Editing an antibody Fv against a DUF2750 domain-containing protein

The target is a DUF2750 domain-containing protein from Alteromonadales: MSLGSQISAFCKDVKKHQEVWLIEFEEDQFLEWIEEDGTRVLPIWSTESRVERTLQRLDQFGNGTPCGFTFDSFVEEWLPELKEAGIKLGPNWAGDNLTGTTLFPDELIGRIERC

The starting Fv, numbered sequentially along VH and along VL, is: VH: EVQLQESGPSLVKPSQTLSLTCSVTGDSVTDDDWSWIRKFPGNKLEYMGYIEDSGSTYYHPSLKSRISITRDTSKNQYYLQLNSVTTEDTATYYCASRLLDVWGAGTTVTVSS VL: DIVLTQSPATLSVTPGDSVSLSCRASQSVYTRLHWYQQKSHESPRLLIKYISKLMSGIPSRFSGSGSGTDFTLSINSVETEDFGMYFCQQSFSLPLTFGGGTKLEIK

Here is the predicted structure of the unmutated complex.
């Protein structure tokens, strides 16, 4: 497992494709994760292939499908709400237990700007 | 636009190793996951496996003992090796993206003595 | 392995007819069922992903429906370029598997 490589790949892919992907369930319901302290985390992926990889590994997401946004629309439409709610982002989480780093929205944006 | 093209022998003798190349254009071989699929006479399709952007692989369990999928980033290619072939491995072989939305043209391989 | 059973094996129609092709899974694949067309001497072409999401460039006469274990590809008013093989494919569980295909041919 390489947590730094997850973020590096996210940054590279976003710079190249300008897309962010979520797992959507029916009718605008999206995968969220709750940390032990109650903090909400929104897992996000930099490519559709990474979401498909996750869906194939983790059958508990039965009706989940990839849902893509342009990076600009994600920043404009999602980030303000996430920041207000204190929701962290989980970029390119992977593996049988869906593990990775969590970052506040501004931290992730700063990492993308520097890469 | 991503394009894939298979290359390799059209005839392989039983017990030998089948080696195929997929040349990728319009994307880097390290920027996506890449698959091999084959179609037997009679229109049966079989998913053989994939290689991830990380280099990790998945192989169909029935092939795991004799299949290898590798890549060469400097040539922007990925490869299929299938050891110890028999006439039952006669098929049209395709390379494709992991999402199976981009396919190569296919190459027909006959295993015969 | 998840077995996908397509029926009928062959469907003979006249251009202008509307048709439905069936795919049945041996266990639930949820929404992760996709449809491909393969014409003679061509590679497979993805038509529909996730049951009903039409790929860019695919004519609107194609549609997909179903859920769980039973899925249908429909073609409203078949055109001459539609003749060929149609395969369903599941992406819920590895290994990925394909149905045996339905051949759509001119009557």
């Amino acid at each position: 497992m390489s947590l730094g490589s997850q973020i590096s790949a996210f940054c590279k892919d976003v710079k190249k494709h300008q897309e962010v992907w979520l797992i959507e369930f029916e009718e605008d319901q999206f995968l969220e994760w709750i940390e032990e302290d109650g903090t909400r985390v929104l897992p996000i992926w930099s490519t559709e292939s990474r979401v498909e990889r996750t869906l194939q590994r983790l059958d508990q997401f039965g009706n989940g499908t990839p849902c893509g946004f342009t990076f600009d629309s994600f920043v404009e439409e999602w980030l303000p709400e996430l920041k207000e709610a204190g929701i962290k982002l989980g970029p390119n989480w992977a593996g049988d237990n869906l593990t990775g780093t969590t970052l506040f929205p501004d931290e992730l944006i700063g990492r993308i700007e520097r890469c | 636009e991503v394009q894939l093209q298979e290359s390799g022998p059209s005839l392989v003798k039983p017990s030998q190793t089948l080696s195929l190349t997929c040349s990728v254009t319009g994307d880097s071989v390290t920027d996506d996951d890449w698959s091999w699929i084959r179609k037997f006479p009679g229109n049966k399709l079989e998913y053989m496996g994939y290689i991830e952007d990380s280099g990790s692989t998945y192989y169909h369990p029935s092939l795991k003992s004799r299949i290898s999928i590798t890549r060469d980033t400097s040539k922007n290619q990925y490869y299929l090796q299938l050891n110890s072939v028999t006439t039952e491995d006669t098929a049209t072989y395709y390379c494709a993206s992991r999402l199976l939305d981009v396919w190569g043209a296919g190459t027909t391989v006959t295993v015969s003595s | 392995d998840i077995v996908l059973t397509q029926s009928p094996a062959t469907l003979s129609v006249t251009p202008g007819d509307s048709v439905s092709l069936s795919c049945r899974a041996s266990q639930s694949v949820y929404t992760r069922l996709h449809w491909y067309q393969q014409k003679s001497h061509e590679s497979p072409r993805l038509l529909i992903k996730y049951i009903s999401k039409l790929m860019s460039g695919i004519p609107s006469r194609f549609s997909g429906s179903g859920s769980g274990t039973d899925f249908t590809l429909s073609i409203n008013s078949v055109e001459t370029e539609d003749f060929g093989m149609y395969f369903c494919q599941q992406s819920f569980s590895l290994p990925l598997t394909f149905g045996g295909g339905t051949k759509l041919e001119i009557k």

All structures and outcomes here are computed predictions, plausible but untested by experiment.

The first round makes VL R32→E in CDR-L1 and VL L96→Q in CDR-L3, and the calculation strongly disfavors the pair. VL R32 originally rests against target L55 and hydrogen-bonds to the backbone of target L55, F61 and G62, while VL L96 only grazes target Q56. The variant cannot be placed reliably on the target. Glutamate cannot donate hydrogen bonds to backbone carbonyls as arginine does, which is a likely cause, although the edits are not separated.

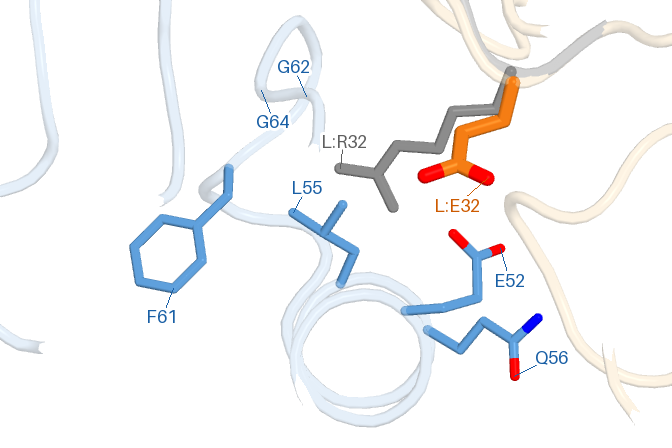
VL R32→E, overlaid on the earlier pose, with the old side chain gray, the new one orange, and target residues including L55, F61 and G62 blue. These views use one predicted model apiece and draw its polar contacts as dashes; a bond that most other predictions lack is treated as absent in the text.

Round 2 combines VL Y30→W, Y50→D and L96→I, one in each VL loop, and gives a far poorer predicted binder than the starting design. Beforehand, VL Y30 lies against target G62 and N63, and VL Y50 covers target T65 and P66 while hydrogen-bonding to target E52. No dependable pose emerges afterward. Aspartate may be repelled by target E52, but the other edits could contribute.

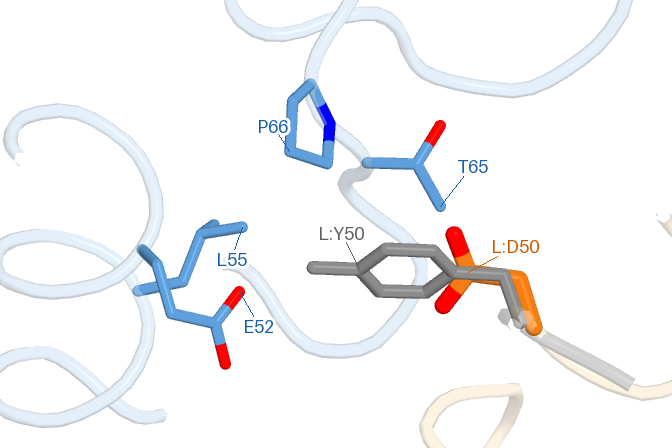
VL Y50→D, overlaid on the earlier pose, with target E52, T65 and P66.

In round 3, VH L99→Y in CDR-H3 accompanies VL R32→I, and the result is heavily disfavored. VH L99 normally sits against target E48, S49 and E52; the variant's position is too uncertain to assign contacts. Tyrosine may crowd that space, and the isoleucine side chain cannot hydrogen-bond to the target backbone.

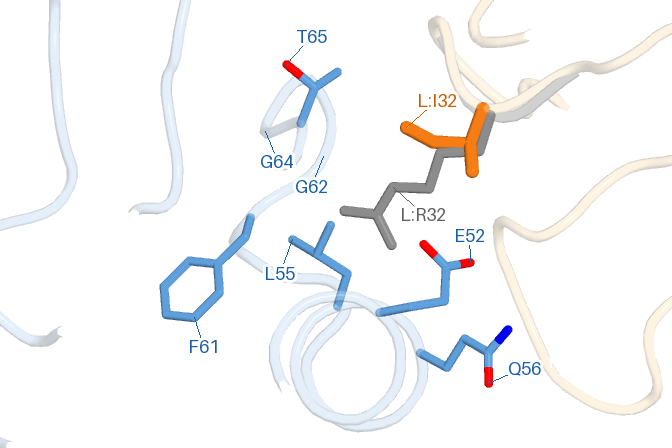
VL R32→I, overlaid on the earlier pose, with target L55, F61 and G62.

Round 4 tries VL R32→P alone. It is a much poorer predicted binder, with no trustworthy binding geometry. Replacing this arginine can therefore unsettle the modelled complex by itself, probably because its hydrogen bonds disappear, though proline may also distort the loop.

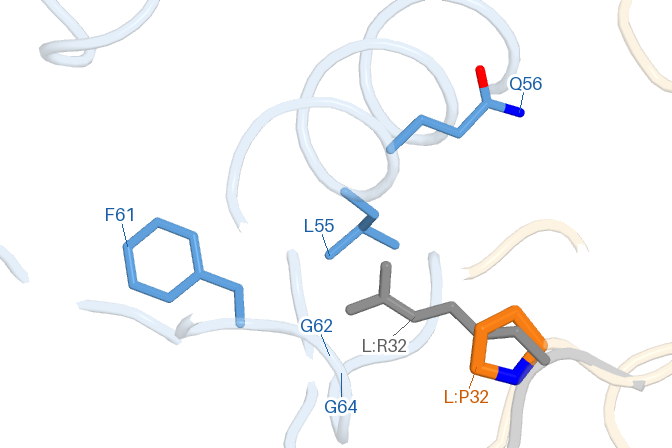
VL R32→P beside target L55, F61 and G62.

Round 5 pairs the framework edit VL K49→H with VL Y50→N in CDR-L2, and is strongly disfavored. VL K49 starts in a salt bridge with target E48, and the variant finds no convincing pose. A mostly neutral histidine would struggle to replace that charge, and asparagine lacks the broad ring that covers target T65 and P66. The starting design remains the running best.

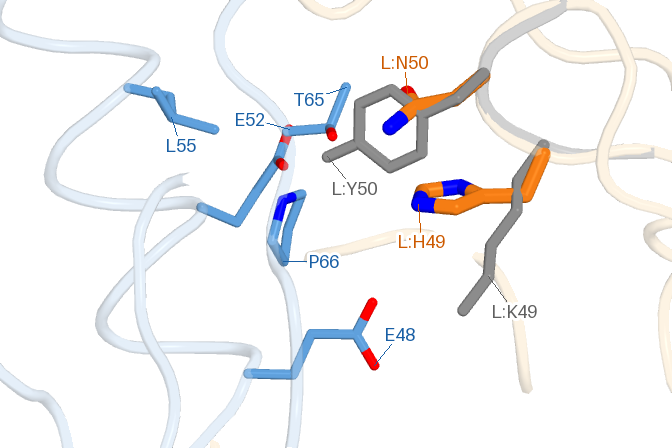
VL K49→H and Y50→N, overlaid on the earlier pose, with target E48, E52, T65 and P66.

Round 6 makes VH D53→G in CDR-H2 and VH R98→F in CDR-H3. This is a better predicted binder, and both edits pass into the running best. VH R98 hydrogen-bonds to target Q56 but presses its positive charge against target R53. Phenylalanine instead nestles among target S49, E52, R53 and Q56. Glycine gives up the salt bridges from VH D53 to target R50 and R53. Elsewhere, VL K53 gains a hydrogen bond to target T65, and VL L96 closes against target Q56. Reduced repulsion and broader packing plausibly outweigh the lost bridges, though neither edit is tested alone.

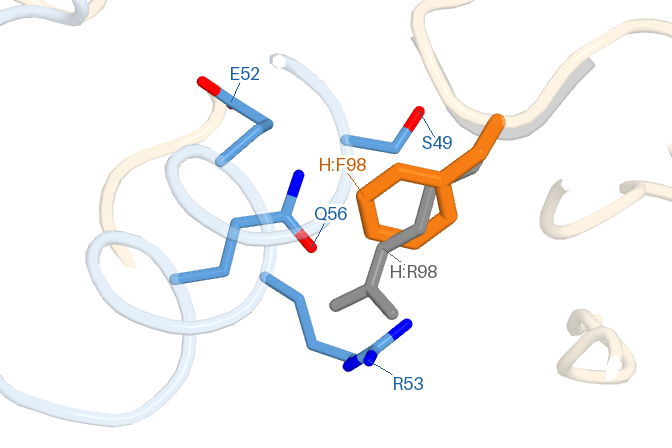
VH R98→F among target S49, E52, R53 and Q56.

Round 7 introduces VH D32→S in CDR-H1 and VH L99→G, yielding a far poorer predicted binder than the new running best. Serine drops the aspartate's hydrogen bond to target S49, and glycine reduces the leucine's packing to a faint contact with target E52. VL Y50 and S91 lose their hydrogen bonds to that glutamate, as does VL K53 to target T65, although VL K49 gains a salt bridge to target E52. The leucine may help organize this neighborhood.

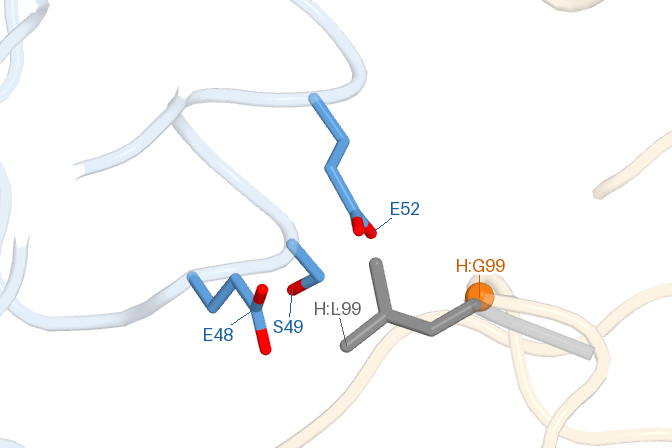
VH L99→G beside target E48, S49 and E52.

Round 8 brings together VH D32→Q, VH L99→N and, in CDR-L3, VL F92→H. The calculation disfavors them. Glutamine leaves target S49 and merely brushes target H17, asparagine only skims target E48 and E52, and histidine preserves the ring contact with target D59. VL S91 again loses its bond to target E52, while VL R32 trades a backbone bond from target L55 to G64. This fits a preference for nonpolar bulk at VH 99 without proving it.

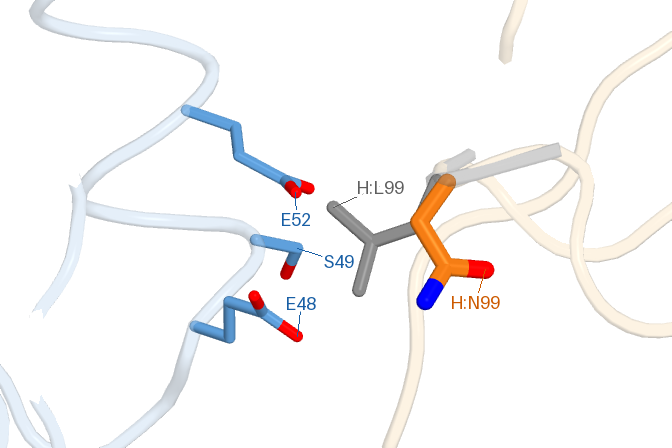
VH L99→N beside target E48, S49 and E52.

In round 9, the edits are VH Y50→E in CDR-H2, VH F98→E and VL L94→K in CDR-L3, and predicted binding is much poorer. At VH 98, broad aromatic packing shrinks to a hydrogen bond with target S49. VH 50 loses its slight contact with target R53 and R57, and VL 94 remains marginal near target Q56. Contacts also rearrange in CDR-H1 and across VL. Although target R53 is close, an acid at VH 98 seems a poor substitute for a ring, perhaps because target E52 is close too.

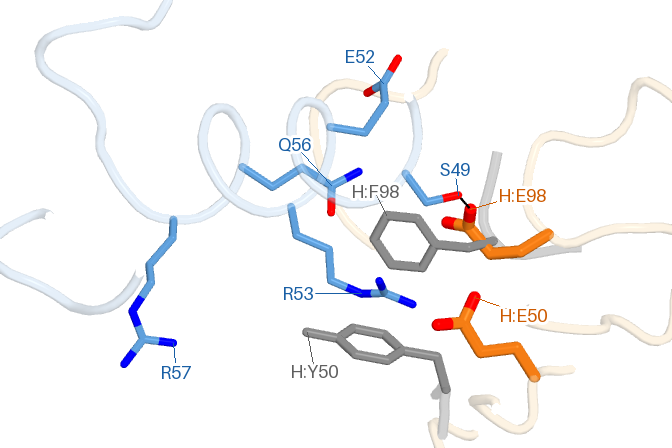
VH F98→E and Y50→E with target S49, E52, R53 and R57.

Round 10 tests VH D32→E alone, and the calculation is essentially indifferent. The longer acid exchanges a hydrogen bond to target S49 for a salt bridge with target K16 and a hydrogen bond to target H17, while VH F98 slips off target Q56. Gains and losses appear to cancel, and the edit is not kept.

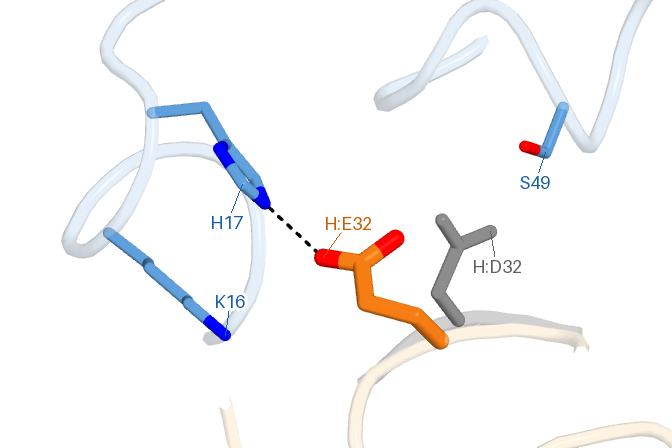
VH D32→E with target K16, H17 and S49.

Round 11 makes VH D33→W in CDR-H1 and VL K53→Y in CDR-L2, producing a poorer predicted binder. Tryptophan leans on target R53 where aspartate forms a salt bridge, and tyrosine loses the lysine's hydrogen bond to target T65. The Fv shifts: new salt bridges join VH D32 to target R53 and VL R32 to target E52, but those from VH D27 and D31 to target K16 break. The original polar pairs may help hold the Fv in register.

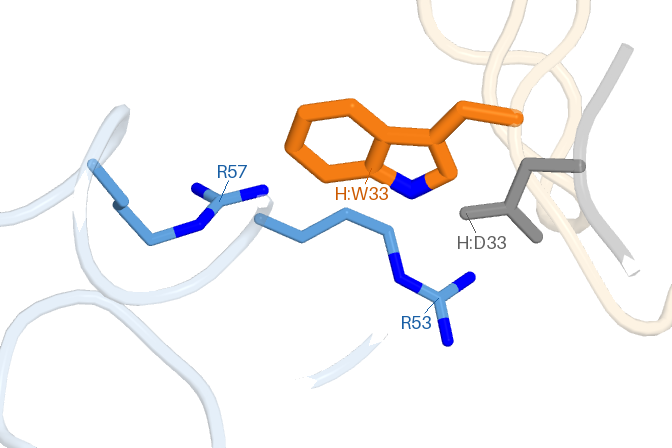
VH D33→W beside target R53 and R57.

Round 12 combines VH D27→L in CDR-H1 with VL Y50→R and L96→G, a set the calculation disfavors. Leucine forfeits the salt bridge to target K16, and glycine removes the packing against target Q56. Arginine keeps the tyrosine's contact with target T65 and P66, but swaps its hydrogen bond to target E52 for a salt bridge with target E48. VL T31 and K53 also lose their holds on target N63 and T65, respectively. The new bridge, and a backbone bond from VL S91 to target Q56, apparently do not repay these losses.

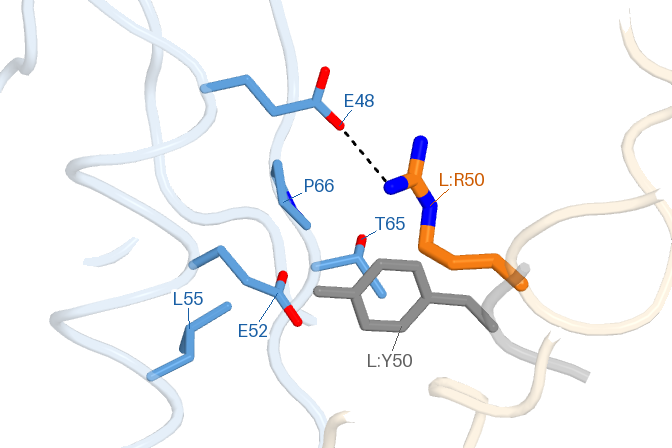
VL Y50→R with target E48, E52, T65 and P66.

With VH F98→D, VL R32→N and VL F92→V, round 13 gives a far poorer predicted binder. The edits shorten side chains that reach the target helix around R53, the backbone of target L55 and G62, and target D59, respectively. The variant has no reliable placement, so the damage cannot be apportioned.

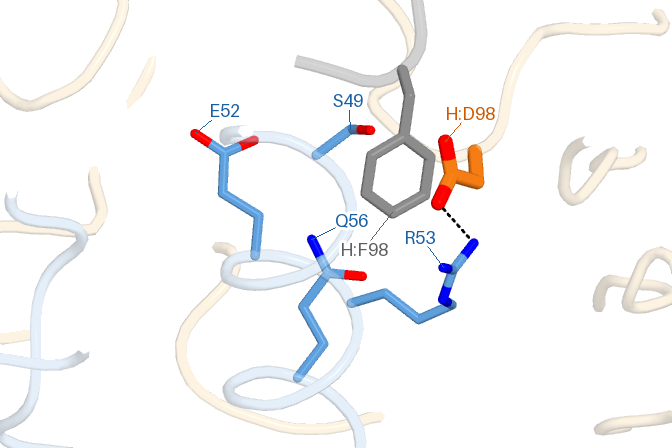
VH F98→D among target S49, E52, R53 and Q56.

Round 14 makes only VL F92→Y, and predicted binding is about unchanged. Either ring lies against target D59, and the added hydroxyl finds no new partner on the target. The running best keeps phenylalanine.

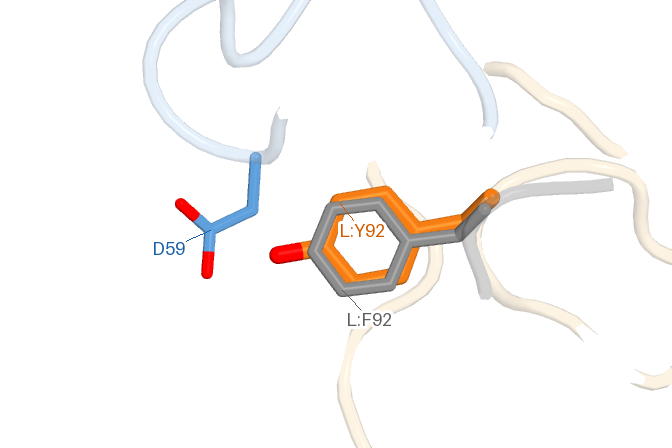
VL F92→Y beside target D59.

Round 15 tries VL T31→N in CDR-L1. The calculation favors it, and it joins the running best. Threonine simply rests against target N63. Asparagine keeps that contact and adds hydrogen bonding, through its own backbone to target N63 and to the backbone of that residue. Neighboring VL R32 also gains a bond to the backbone of target G64. An amide can both donate and accept hydrogen bonds, which probably suits the accessible main chain of this glycine-rich loop.

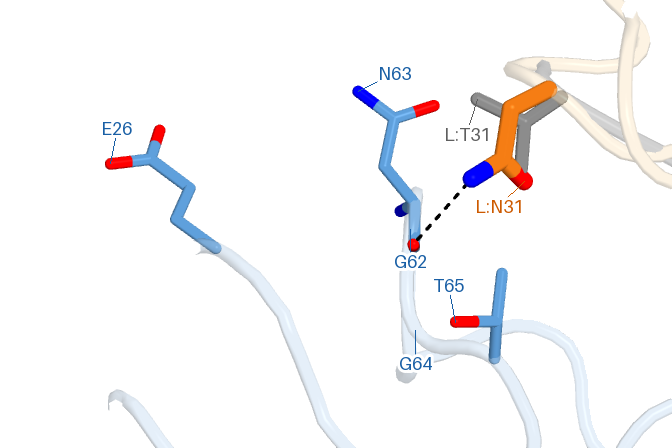
VL T31→N beside target G62, N63, G64 and T65.

Round 16 makes VH T30→Q and D32→E in CDR-H1, together with VH G53→D. The outcome is a better predicted binder, and all three edits are carried forward. Glutamine loses the threonine's glancing contact with target K12. Glutamate again leaves target S49 for K16 and H17, and VH F98 again slips off target Q56. The restored aspartate, where glycine has no lasting contact, forms salt bridges with target K12, R50 and R53, despite the like charge of nearby target D13. Since VH D32→E alone is neutral in round 10, these bridges are an attractive explanation, but this round does not isolate them.

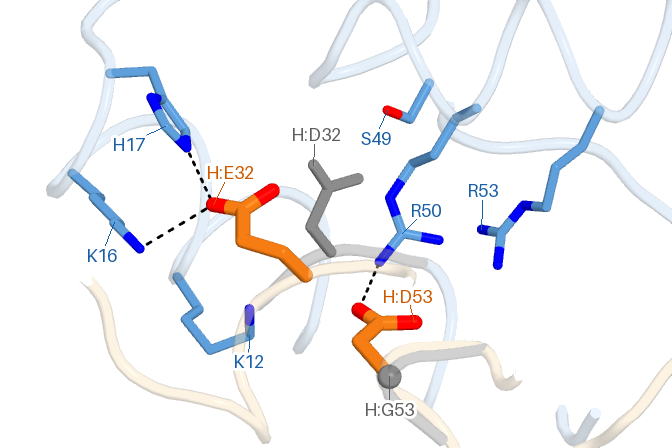
VH G53→D and D32→E with target K12, K16, H17, R50 and R53.

In round 17, VL Y30→L is the sole edit, and it is disfavored. Tyrosine spans target G62 and N63, whereas leucine reaches only G62, suggesting that a flat ring better covers this loop. VL R32 loses its bond to target G64. The distant bridge from VH D53 to target K12 also disappears, for no evident local reason.

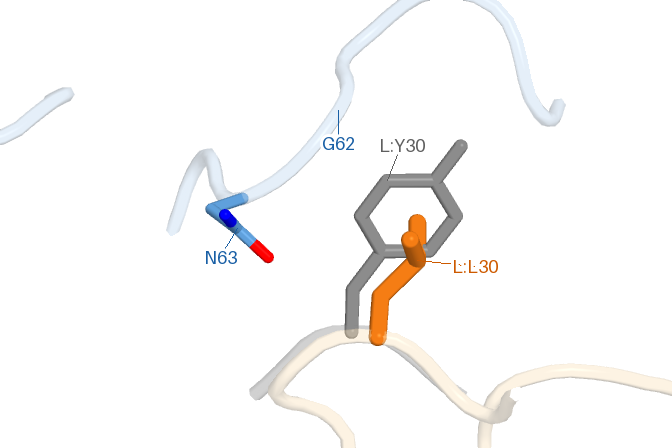
VL Y30→L beside target G62 and N63.

Round 18 tests VH D53→Y, which makes a poorer predicted binder. Tyrosine lies along target R50 and hydrogen-bonds to it, but surrenders the salt bridges with target K12, R50 and R53. This basic cluster appears to reward negative charge more than added bulk.

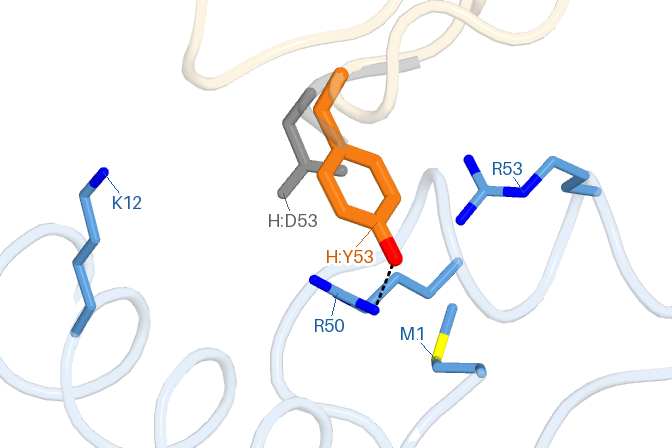
VH D53→Y with target K12, R50 and R53.

The overall best is the design from round 16, a far better predicted binder than the start, with a confidently modelled interface. It carries VH T30→Q, D32→E and R98→F and VL T31→N, with VH 53 back at its original aspartate.

Its sequence is: VH: EVQLQESGPSLVKPSQTLSLTCSVTGDSVQDEDWSWIRKFPGNKLEYMGYIEDSGSTYYHPSLKSRISITRDTSKNQYYLQLNSVTTEDTATYYCASFLLDVWGAGTTVTVSS VL: DIVLTQSPATLSVTPGDSVSLSCRASQSVYNRLHWYQQKSHESPRLLIKYISKLMSGIPSRFSGSGSGTDFTLSINSVETEDFGMYFCQQSFSLPLTFGGGTKLEIK

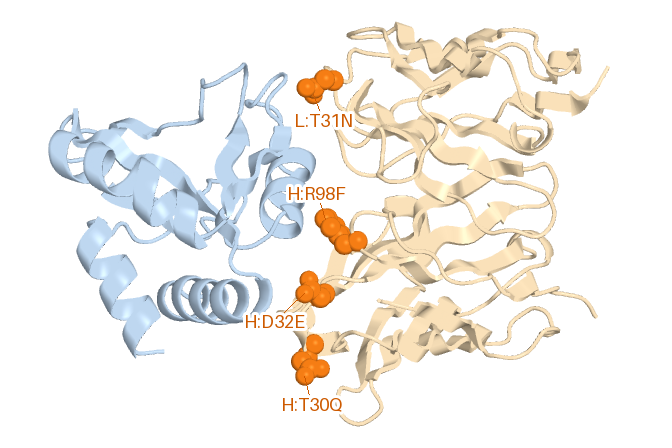
The final complex, with the target pale blue, the binder pale orange, and side chains that differ from the start as orange spheres.

Against this target, the predictions favor acidic VH loops facing the basic residues: VH D27, D31 and E32 toward target K16, and VH D33, E52 and D53 toward the patch of target K12, R50, R53 and R57. Aspartate serves about as well as glutamate at VH 32. Along the target helix from E48 to R53, they favor uncharged bulk, with phenylalanine at VH 98 and leucine at VH 99. Beside these, VL K49 pairs with target E48, and the hydroxyls of VL Y50 and S91 suit target E52. VL L94 and L96 supply nonpolar contact with target Q56, and either phenylalanine or tyrosine at VL 92 covers target D59. The target loop from G62 to G64 is best met by a ring at VL 30, an amide at VL 31 and arginine at VL 32.

The clearest edits to avoid, each disfavored alone, are proline at VL 32, leucine at VL 30 and tyrosine at VH 53. With less certainty, because the edits come in groups, the predictions also discourage other replacements of VL R32, charge at VH 98, and replacing VH L99, VL Y50 or the acids at VH 27 and 33.